# Redesigning a nanobody against an anti-sigma factor antagonist

The target is an anti-sigma factor antagonist from the Terrabacteria group.

Target sequence: MEVIQSIVQNVNVVRLAGDLDGNTAPGVQAQIMTLTSPNVKMILDMSGVSFMSSAGLRMLLVMYRTIMSQSGKVVLVGLSEDIRDTMLMTGFLDFFTYLETLDDGLKTFSL

Starting nanobody, numbered sequentially: QVQLVESGGGLVQAGGSLRLSCAASGSIFNVKAVGWYRQAPGKQRELVATIDSDGGTYYADSVKGRFTISRDNAKNTVYLQMNSLKPEDTAVYYCRHIIKQGGPIVRYWGQGTQVTVSS

Computed backbone of the complex, before any changes:
């Protein structure tokens, strides 16, 4: 599991690559939490995530709630069909703003 | 290659029960998730239930409380217990495995088994 951070147009772009599961989620959560701050603008690029388990989903929810509690905004991009279908079926997708591509996500923060 | 064979489908009266099985053959390890999908005539295939390697289970709202997914790792078999069946559960049921064996994740599908629930 890789976590690659960059800044694009004042947005924290965090790309995940690999499996997001019980073995990897704690490390990913720790890294993302170092990037949170009041009013953070974040895109979580999931296009490199080939699989997400229940532990991965719980980590995303914790991250989302933390960012929102600090008046931040996080957008998901690049969900695979399998991951999107699971999140939709379980109702978890209702908690997130999600878009198809990184460019779409950047437009959400555009001024 | 992995092959998946579903069994246990058939005709049942409303209110009845069926247990579907999905046996995986071939050399497999590191199964990330197993799931059941269904497709009714004229409709898109929909996810019914999944169980992942972390023990998380997910169910469609339409089947919660009636269907239970389980797996037997020793037999490489996954099950779907379907109770309180309704005519709207009539569909072809497919199992799917998500497997990582020394490379990228691969998704395998079974051939399907028909479930028909008469009113």
């Amino acid at each position: 599991m890789e976590v690659i951070q960059s800044i694009v147009q004042n947005v924290n772009v965090v790309r995940l690559a690999g499996d997001l599961d019980g073995n990897t989620a704690p490390g990913v959560q720790a890294q993302i939490m170092t990037l949170t701050s009041p009013n953070v603008k974040m895109i979580l690029d999931m296009s490199g995530v080939s699989f997400m388990s229940s532990a991965g989903l719980r980590m995303l929810l914790v991250m989302y709630r933390t960012i929102m509690s600090q008046s931040g905004k996080v957008v998901l991009v690049g969900l695979s069909e399998d991951i999107r279908d699971t999140m939709l079926m379980t109702g978890f997708l209702d908690f997130f703003t999600y878009l198809e591509t990184l460019d779409d996500g950047l437009k959400t923060f555009s001024l | 290659q992995v092959q998946l064979v579903e069994s246990g489908g058939g005709l049942v009266q409303a209110g009845g029960s069926l247990r579907l099985s999905c046996a995986a053959s071939g050399s497999i390890f590191n199964v990330k998730a197993v799931g059941w999908y269904r497709q009714a005539p004229g409709k898109q295939r929909e996810l019914v239930a999944t169980i992942d390697s972390d023990g998380g289970t997910y169910y469609a709202d339409s089947v919660k409380g009636r269907f239970t997914i389980s797996r037997d790792n020793a037999k490489n078999t996954v099950y779907l217990q379907m109770n309180s069946l309704k005519p709207e559960d009539t569909a072809v049921y497919y199992c799917r495995h998500i497997i990582k064996q020394g490379g990228p994740i691969v998704r395998y599908w079974g051939q399907g088994t028909q479930v028909t629930v008469s009113s």

All structures and binding effects here come from computation rather than measurement.

## Gly56→Leu, Ile98→Met and Ile105→Phe

The binder's Gly56 grazes target Ser54. In its CDR3 loop, Ile98 and Ile105 rest against target Phe51, with Ile105 also reaching Ser50. Would binding stay the same with these substitutions?

Result: No, it is predicted to fall sharply. The candidate has no reliable pose, and no single substitution can be blamed.

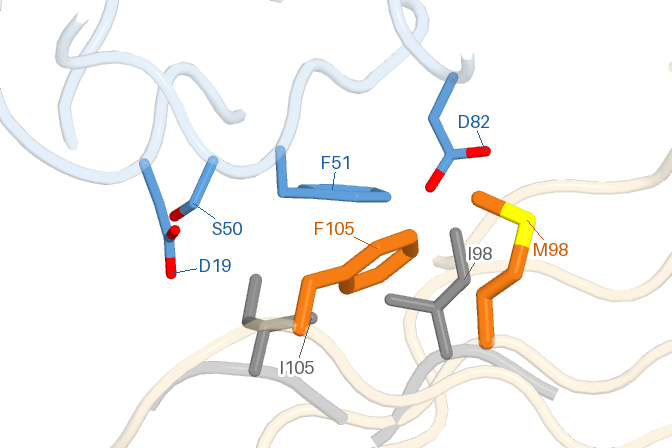
Ile105→Phe and Ile98→Met near target Ser50 and Phe51, with old side chains gray, new ones orange and target residues blue. In every panel, a dashed line is a polar contact in that particular model; only those that persist from model to model count as bonds in the text.

## Lys32→Arg, Tyr59→Leu and Ile98→Leu

In CDR1, Lys32 forms salt bridges with target Asp19 and Asp21 and, like binder Ile98, touches Phe51. Tyr59 brushes target Met89. Are these substitutions likely to harm binding?

Result: No, a large benefit is predicted, and this becomes the running best. Arg32 and Leu59 keep the old contacts, Leu98 adds target Asp82, and framework Tyr37 gains a hydrogen bond to target Asp85. Arginine's broad charged group may span two aspartates better, though its contribution is not isolated.

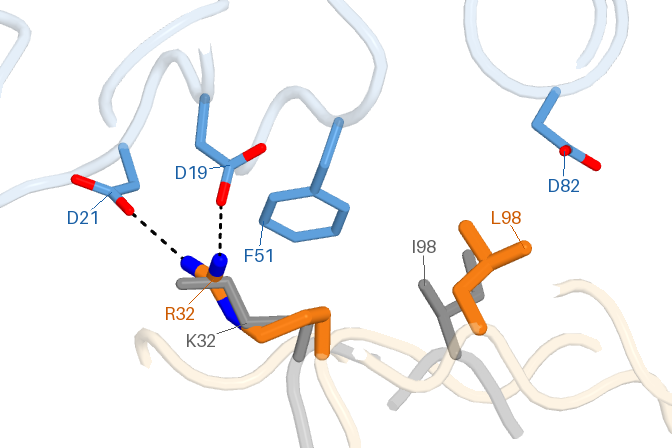
Lys32→Arg and Ile98→Leu with target Asp19, Asp21, Phe51 and Asp82.

## Arg32→Asn

Arg32 now pairs with target Asp19 and Asp21 while leaning on Phe51. With asparagine there, does the nanobody bind more or less avidly?

Result: Far less avidly, the prediction suggests. No dependable pose emerges, probably because asparagine is short and lacks the charge for salt bridges.

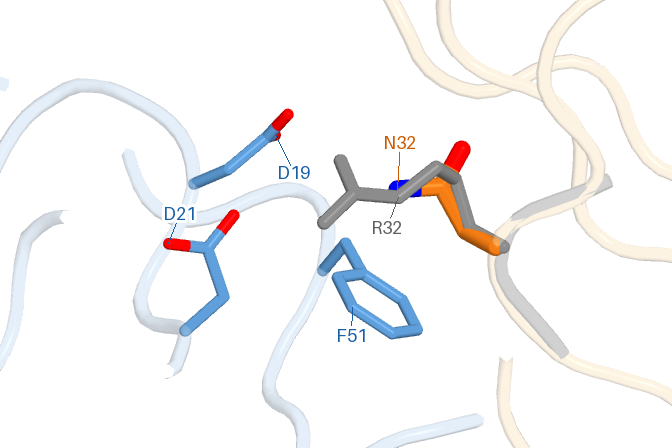
Arg32→Asn overlaid on the earlier pose, beside target Asp19, Asp21 and Phe51.

## Arg32→Lys, Tyr58→Pro and Arg107→Asp

Arg32 bridges the target's aspartate pair, Tyr58 lies against target Ser54, Leu57 and Thr90, and Arg107 pairs with target Asp82. Do these substitutions strengthen binding?

Result: No, modelled binding gets much weaker, and the pose is uncertain. Proline may distort CDR2, and Asp107 may repel target Asp82, but the effects cannot be separated.

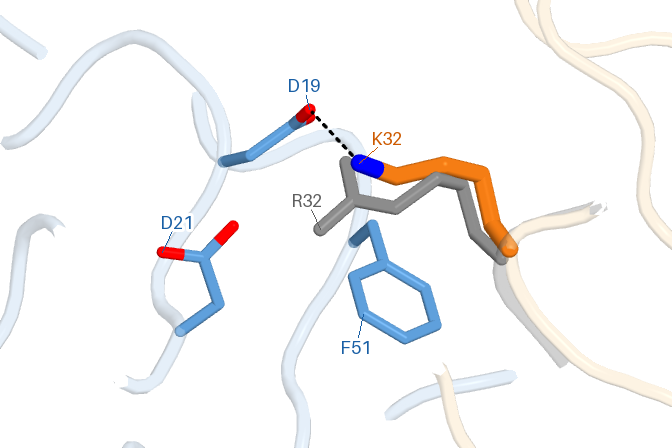
Arg32→Lys beside target Asp19, Asp21 and Phe51.

## Asp54→Arg

In CDR2, Asp54 hydrogen-bonds to the target's Ser53 and the backbone of its Gly22. If arginine here were the only change, would binding remain the same?

Result: No, it is expected to drop steeply. The candidate finds no convincing pose. A long, positive side chain probably cannot replace a compact hydrogen-bond acceptor against these target loops.

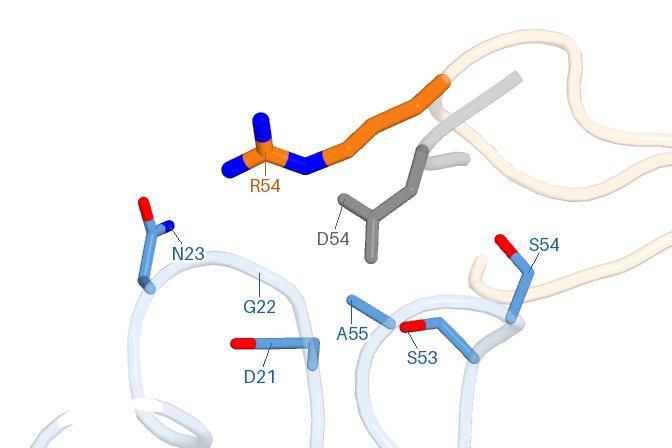
Asp54→Arg overlaid on the earlier pose, near target Gly22 and Ser53.

## Lys100→Arg

Lys100 in CDR3 makes a salt bridge with target Asp19. Is arginine likely to be harmful?

Result: No, it is predicted to be neutral, so the running best stands. Arg100 keeps the bridge and adds a hydrogen bond to target Ser50, suggesting that either positive residue serves.

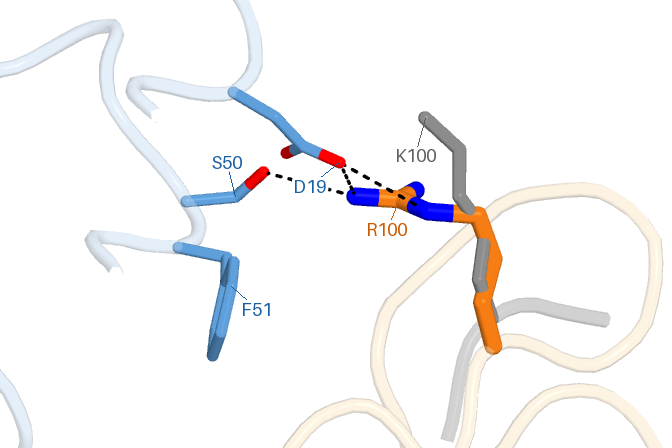
Lys100→Arg with target Asp19, Ser50 and Phe51.

## Leu98→Tyr

Leu98 sits against target Phe51 and Asp82. Does tyrosine make the nanobody bind more or less avidly?

Result: Less avidly, by prediction. Tyr98 keeps both contacts and hydrogen-bonds to Asp82, and binder Arg107 gains a hydrogen bond to the target's Ser50 backbone. However, binder Tyr37 loses its bond to target Asp85. The bulky ring may shift the fit at a cost the new bonds cannot repay.

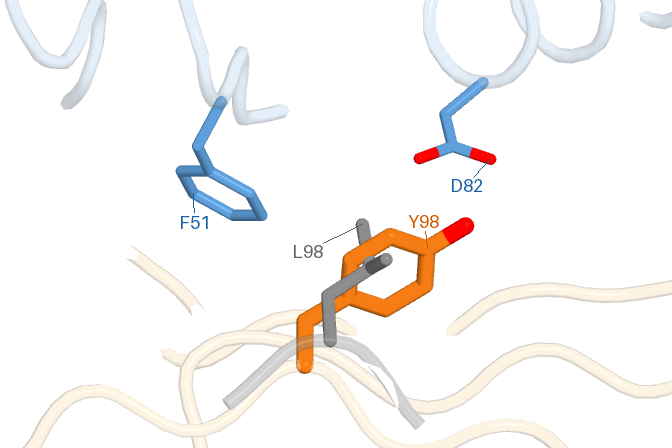
Leu98→Tyr with target Phe51 and Asp82.

## Arg107→Gly

Arg107 forms a salt bridge with Asp82 on a target helix. Does removing this binder side chain strengthen binding?

Result: Yes, computed binding strengthens, and Gly107 is carried forward. It makes no lasting target contact, so contacts do not explain the gain. Binder Arg96 already pairs with Asp82, perhaps making a second arginine dispensable.

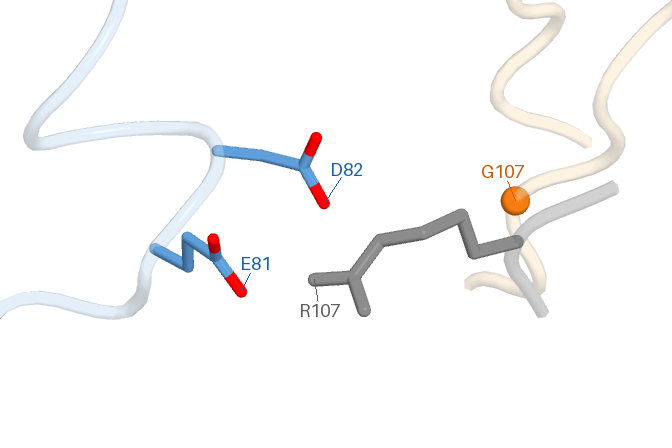
Arg107→Gly near target Glu81 and Asp82.

## Arg32→Leu

Arg32 combines salt bridges to target Asp19 and Asp21 with packing against Phe51. Would binding be unchanged with leucine?

Result: No, a large decrease is predicted, with no trustworthy pose. Leucine could suit the aromatic ring, but it offers the aspartates nothing, which again points to charge.

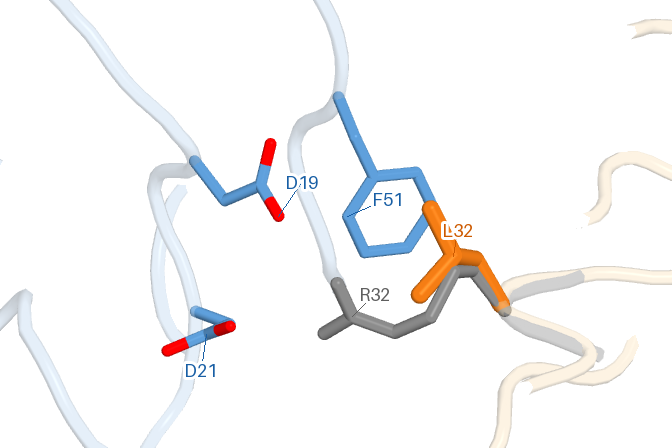
Arg32→Leu overlaid on the earlier pose, beside target Asp19, Asp21 and Phe51.

## Asp54→Phe and Arg96→Ala

Asp54 hydrogen-bonds to target Gly22 and Ser53, while Arg96 in CDR3 pairs with target Asp82. Are these substitutions likely to hurt?

Result: Yes, they are expected to be very harmful. The binder cannot be placed with confidence. Neither new side chain can make the old polar contacts, so either could be responsible.

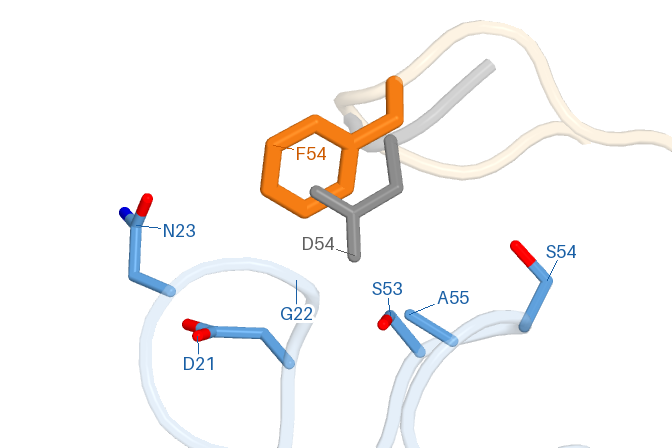
Asp54→Phe overlaid on the earlier pose, near target Gly22 and Ser53.

## Asp54→Tyr and Tyr58→Ser

Within CDR2, Asp54 meets target Gly22 and Ser53, and Tyr58 covers target Ser54, Leu57 and Thr90. Does this candidate bind more or less avidly?

Result: Much less avidly, according to the prediction, and no clear pose appears. Tyrosine may crowd the target loops, while serine may leave the helical patch uncovered.

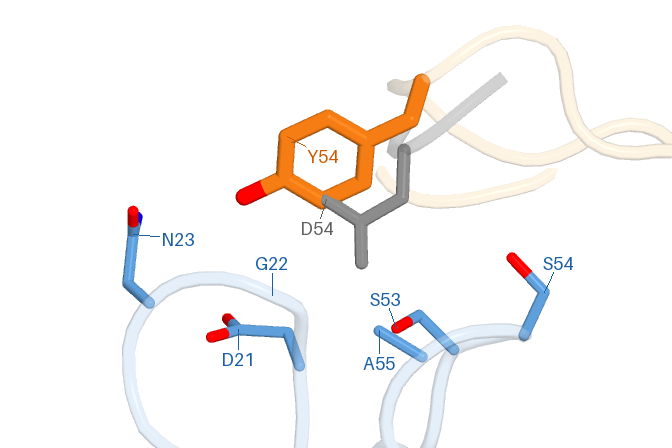
Asp54→Tyr overlaid on the earlier pose, near target Gly22 and Ser53.

## Tyr58→Leu and Lys100→Arg

Tyr58 rests on target Ser54, Leu57 and Thr90, and Lys100 pairs with target Asp19. Do these substitutions strengthen binding?

Result: Yes, predicted binding improves, and both join the running best. Both positions keep their partners, although binder Thr50, Asp54 and Leu98 lose packing against target Met89, Ser53 and Phe51, respectively. Since Arg100 alone was neutral earlier, Leu58 is the likelier contributor, perhaps fitting the helices more comfortably than a ring.

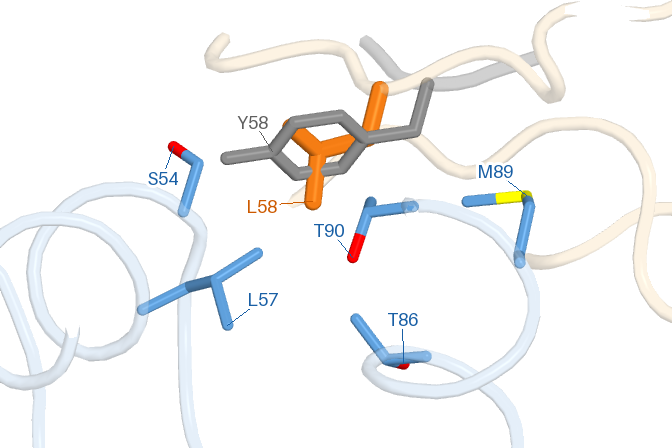
Tyr58→Leu with target Ser54, Leu57 and Thr90.

## Arg32→Lys and Leu98→Ile

Arg32 engages target Asp19, Asp21 and Phe51, while Leu98 touches target Asp82. Would binding hold steady with the starting residues restored at both positions?

Result: No, it is computed to decrease. Lys32 keeps all three partners, and Ile98 trades Asp82 for Phe51. This suggests that Arg32, Leu98 or both contributed to the earlier gain.

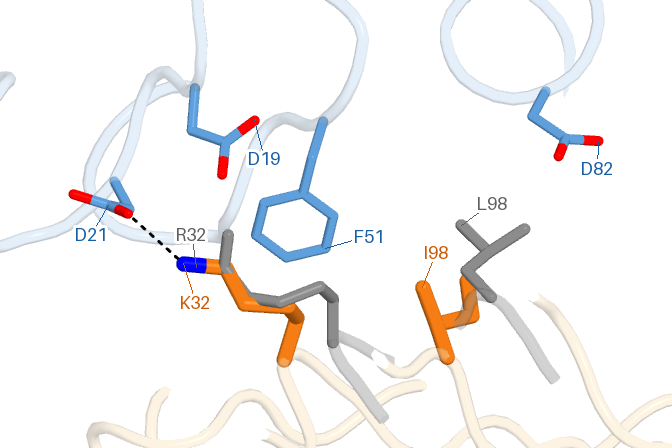
Arg32→Lys and Leu98→Ile with target Asp19, Asp21, Phe51 and Asp82.

## Gly56→Pro, Leu59→Ile and Leu98→Asp

Gly56 and Leu59 only skim target Ser54 and Met89, respectively, and Leu98 contacts target Asp82. Is this combination likely to be harmful?

Result: Yes, severe harm is predicted, leaving no reliable pose. Proline may strain CDR2, or Asp98 may repel the target's Asp82.

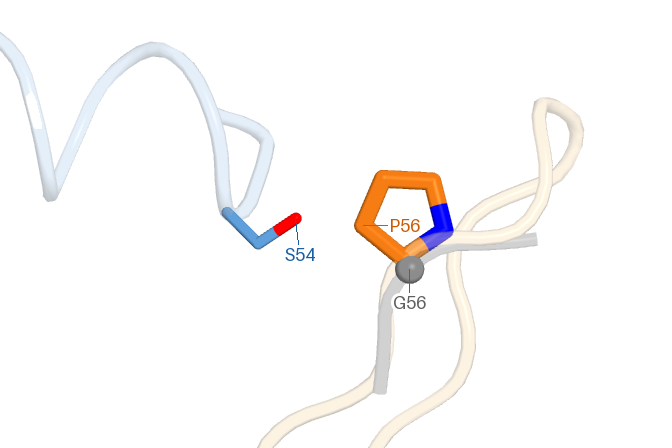
Gly56→Pro overlaid on the earlier pose, near target Ser54.

## Arg32→Lys and Leu58→Phe

Arg32 bridges target Asp19 and Asp21, and Leu58 sits against target Ser54, Leu57 and Thr90. After these substitutions, is binding more or less avid?

Result: Less avid, as modelled. Phe58 additionally reaches target Thr86 and Met89, but Lys32 loses both salt bridges, retaining only target Phe51. Broader packing apparently does not compensate, and the ring itself may carry a cost.

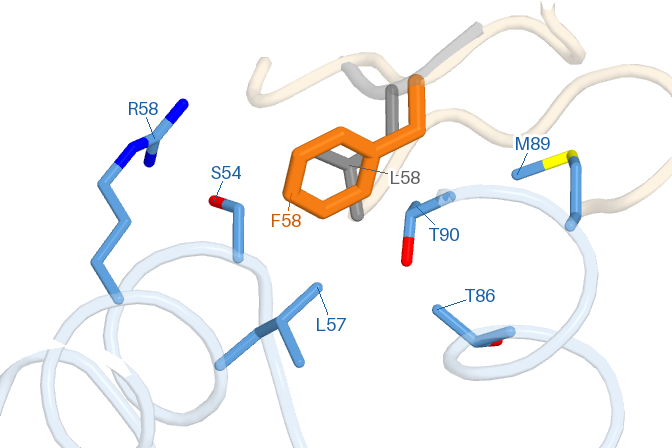
Leu58→Phe with target Ser54, Leu57, Thr86, Met89 and Thr90.

## Arg96→Ser

Arg96 supplies the binder's remaining salt bridge to target Asp82. Does serine strengthen binding?

Result: No, predicted binding becomes far weaker. Ser96 has no stable target contact, and binder Tyr37 stops packing against target Asp85. The bridge may help hold this side of the nanobody against the helix.

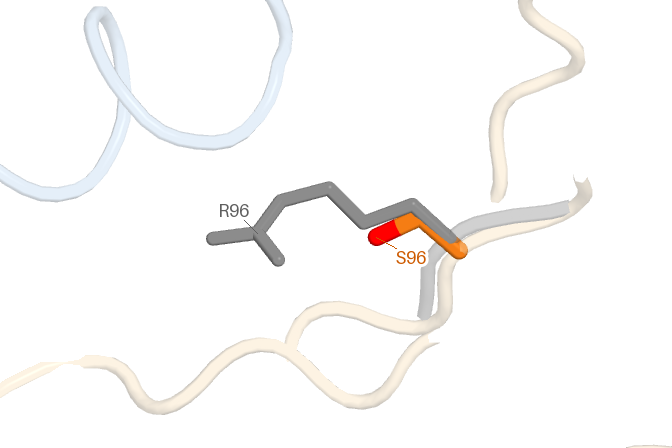
Arg96→Ser, with the old binder overlaid on the new pose and no target residue near enough to draw.

## Arg32→Leu, Leu58→Phe and Arg96→Tyr

Arg32 pairs with target Asp19 and Asp21, Arg96 with target Asp82, and Leu58 covers the patch around target Leu57. Would binding remain the same after all three substitutions?

Result: No, it is expected to fall greatly, and the pose is unresolved. Removing positive charge at both acidic sites is a plausible cause, as Arg32→Leu was already damaging alone.

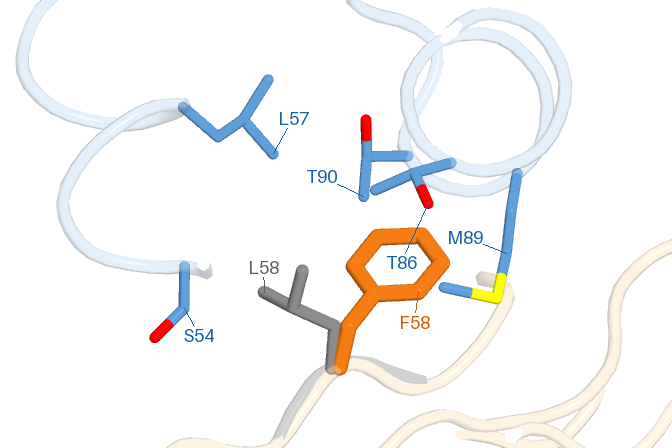
Leu58→Phe overlaid on the earlier pose, near target Ser54, Leu57 and Thr90.

## Arg96→Lys

Arg96 reaches target Asp82 through a salt bridge. Is lysine likely to harm binding?

Result: No, the predicted effect is neutral, and the running best keeps arginine. Lys96 preserves the bridge, suggesting that a long, positive side chain is what matters.

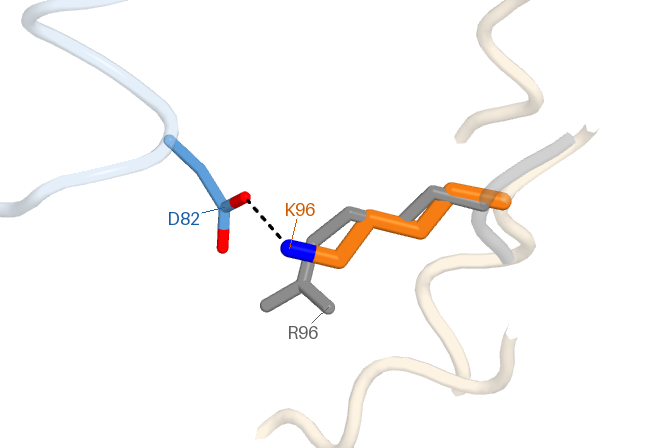
Arg96→Lys with target Asp82.

## What this target wants from a binder

The best design carries Lys32→Arg, Tyr58→Leu, Tyr59→Leu, Ile98→Leu, Lys100→Arg and Arg107→Gly, and is predicted to bind far better than the start.

Final sequence: QVQLVESGGGLVQAGGSLRLSCAASGSIFNVRAVGWYRQAPGKQRELVATIDSDGGTLLADSVKGRFTISRDNAKNTVYLQMNSLKPEDTAVYYCRHLIRQGGPIVGYWGQGTQVTVSS

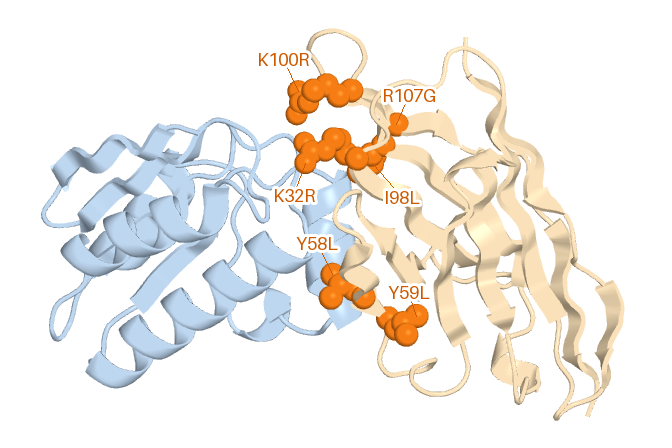
The final complex, with the target pale blue, the binder pale orange and substituted side chains as orange spheres.

The predictions favor positive charge facing two acidic sites. Target Asp19 and Asp21 pair with binder Arg32, supported at Asp19 by lysine or arginine at position 100. Target Asp82 takes arginine or lysine at binder position 96, while glycine does better than another arginine at 107.

For packing, they favor leucine at binder positions 58 and 98, though the evidence comes mostly from combined substitutions. Binder Ala33 and Ile105 meet target Phe51, framework Tyr37, Leu47 and Ala60 line the target helix bearing Asp85 and Met89, and binder Asp52 hydrogen-bonds to target Ser54. Binder Asp54 also looks worth keeping: although it is not among the final design's clear contacts, every candidate with a bulky replacement fares far worse.

The predictions argue against uncharged residues at binder positions 32 and 96 and, less certainly, against proline in CDR2 or acidic residues facing target Asp82. Nor do they reward extra contacts alone: candidates with Tyr98 or Phe58 gain contacts at those positions yet are predicted to bind more weakly.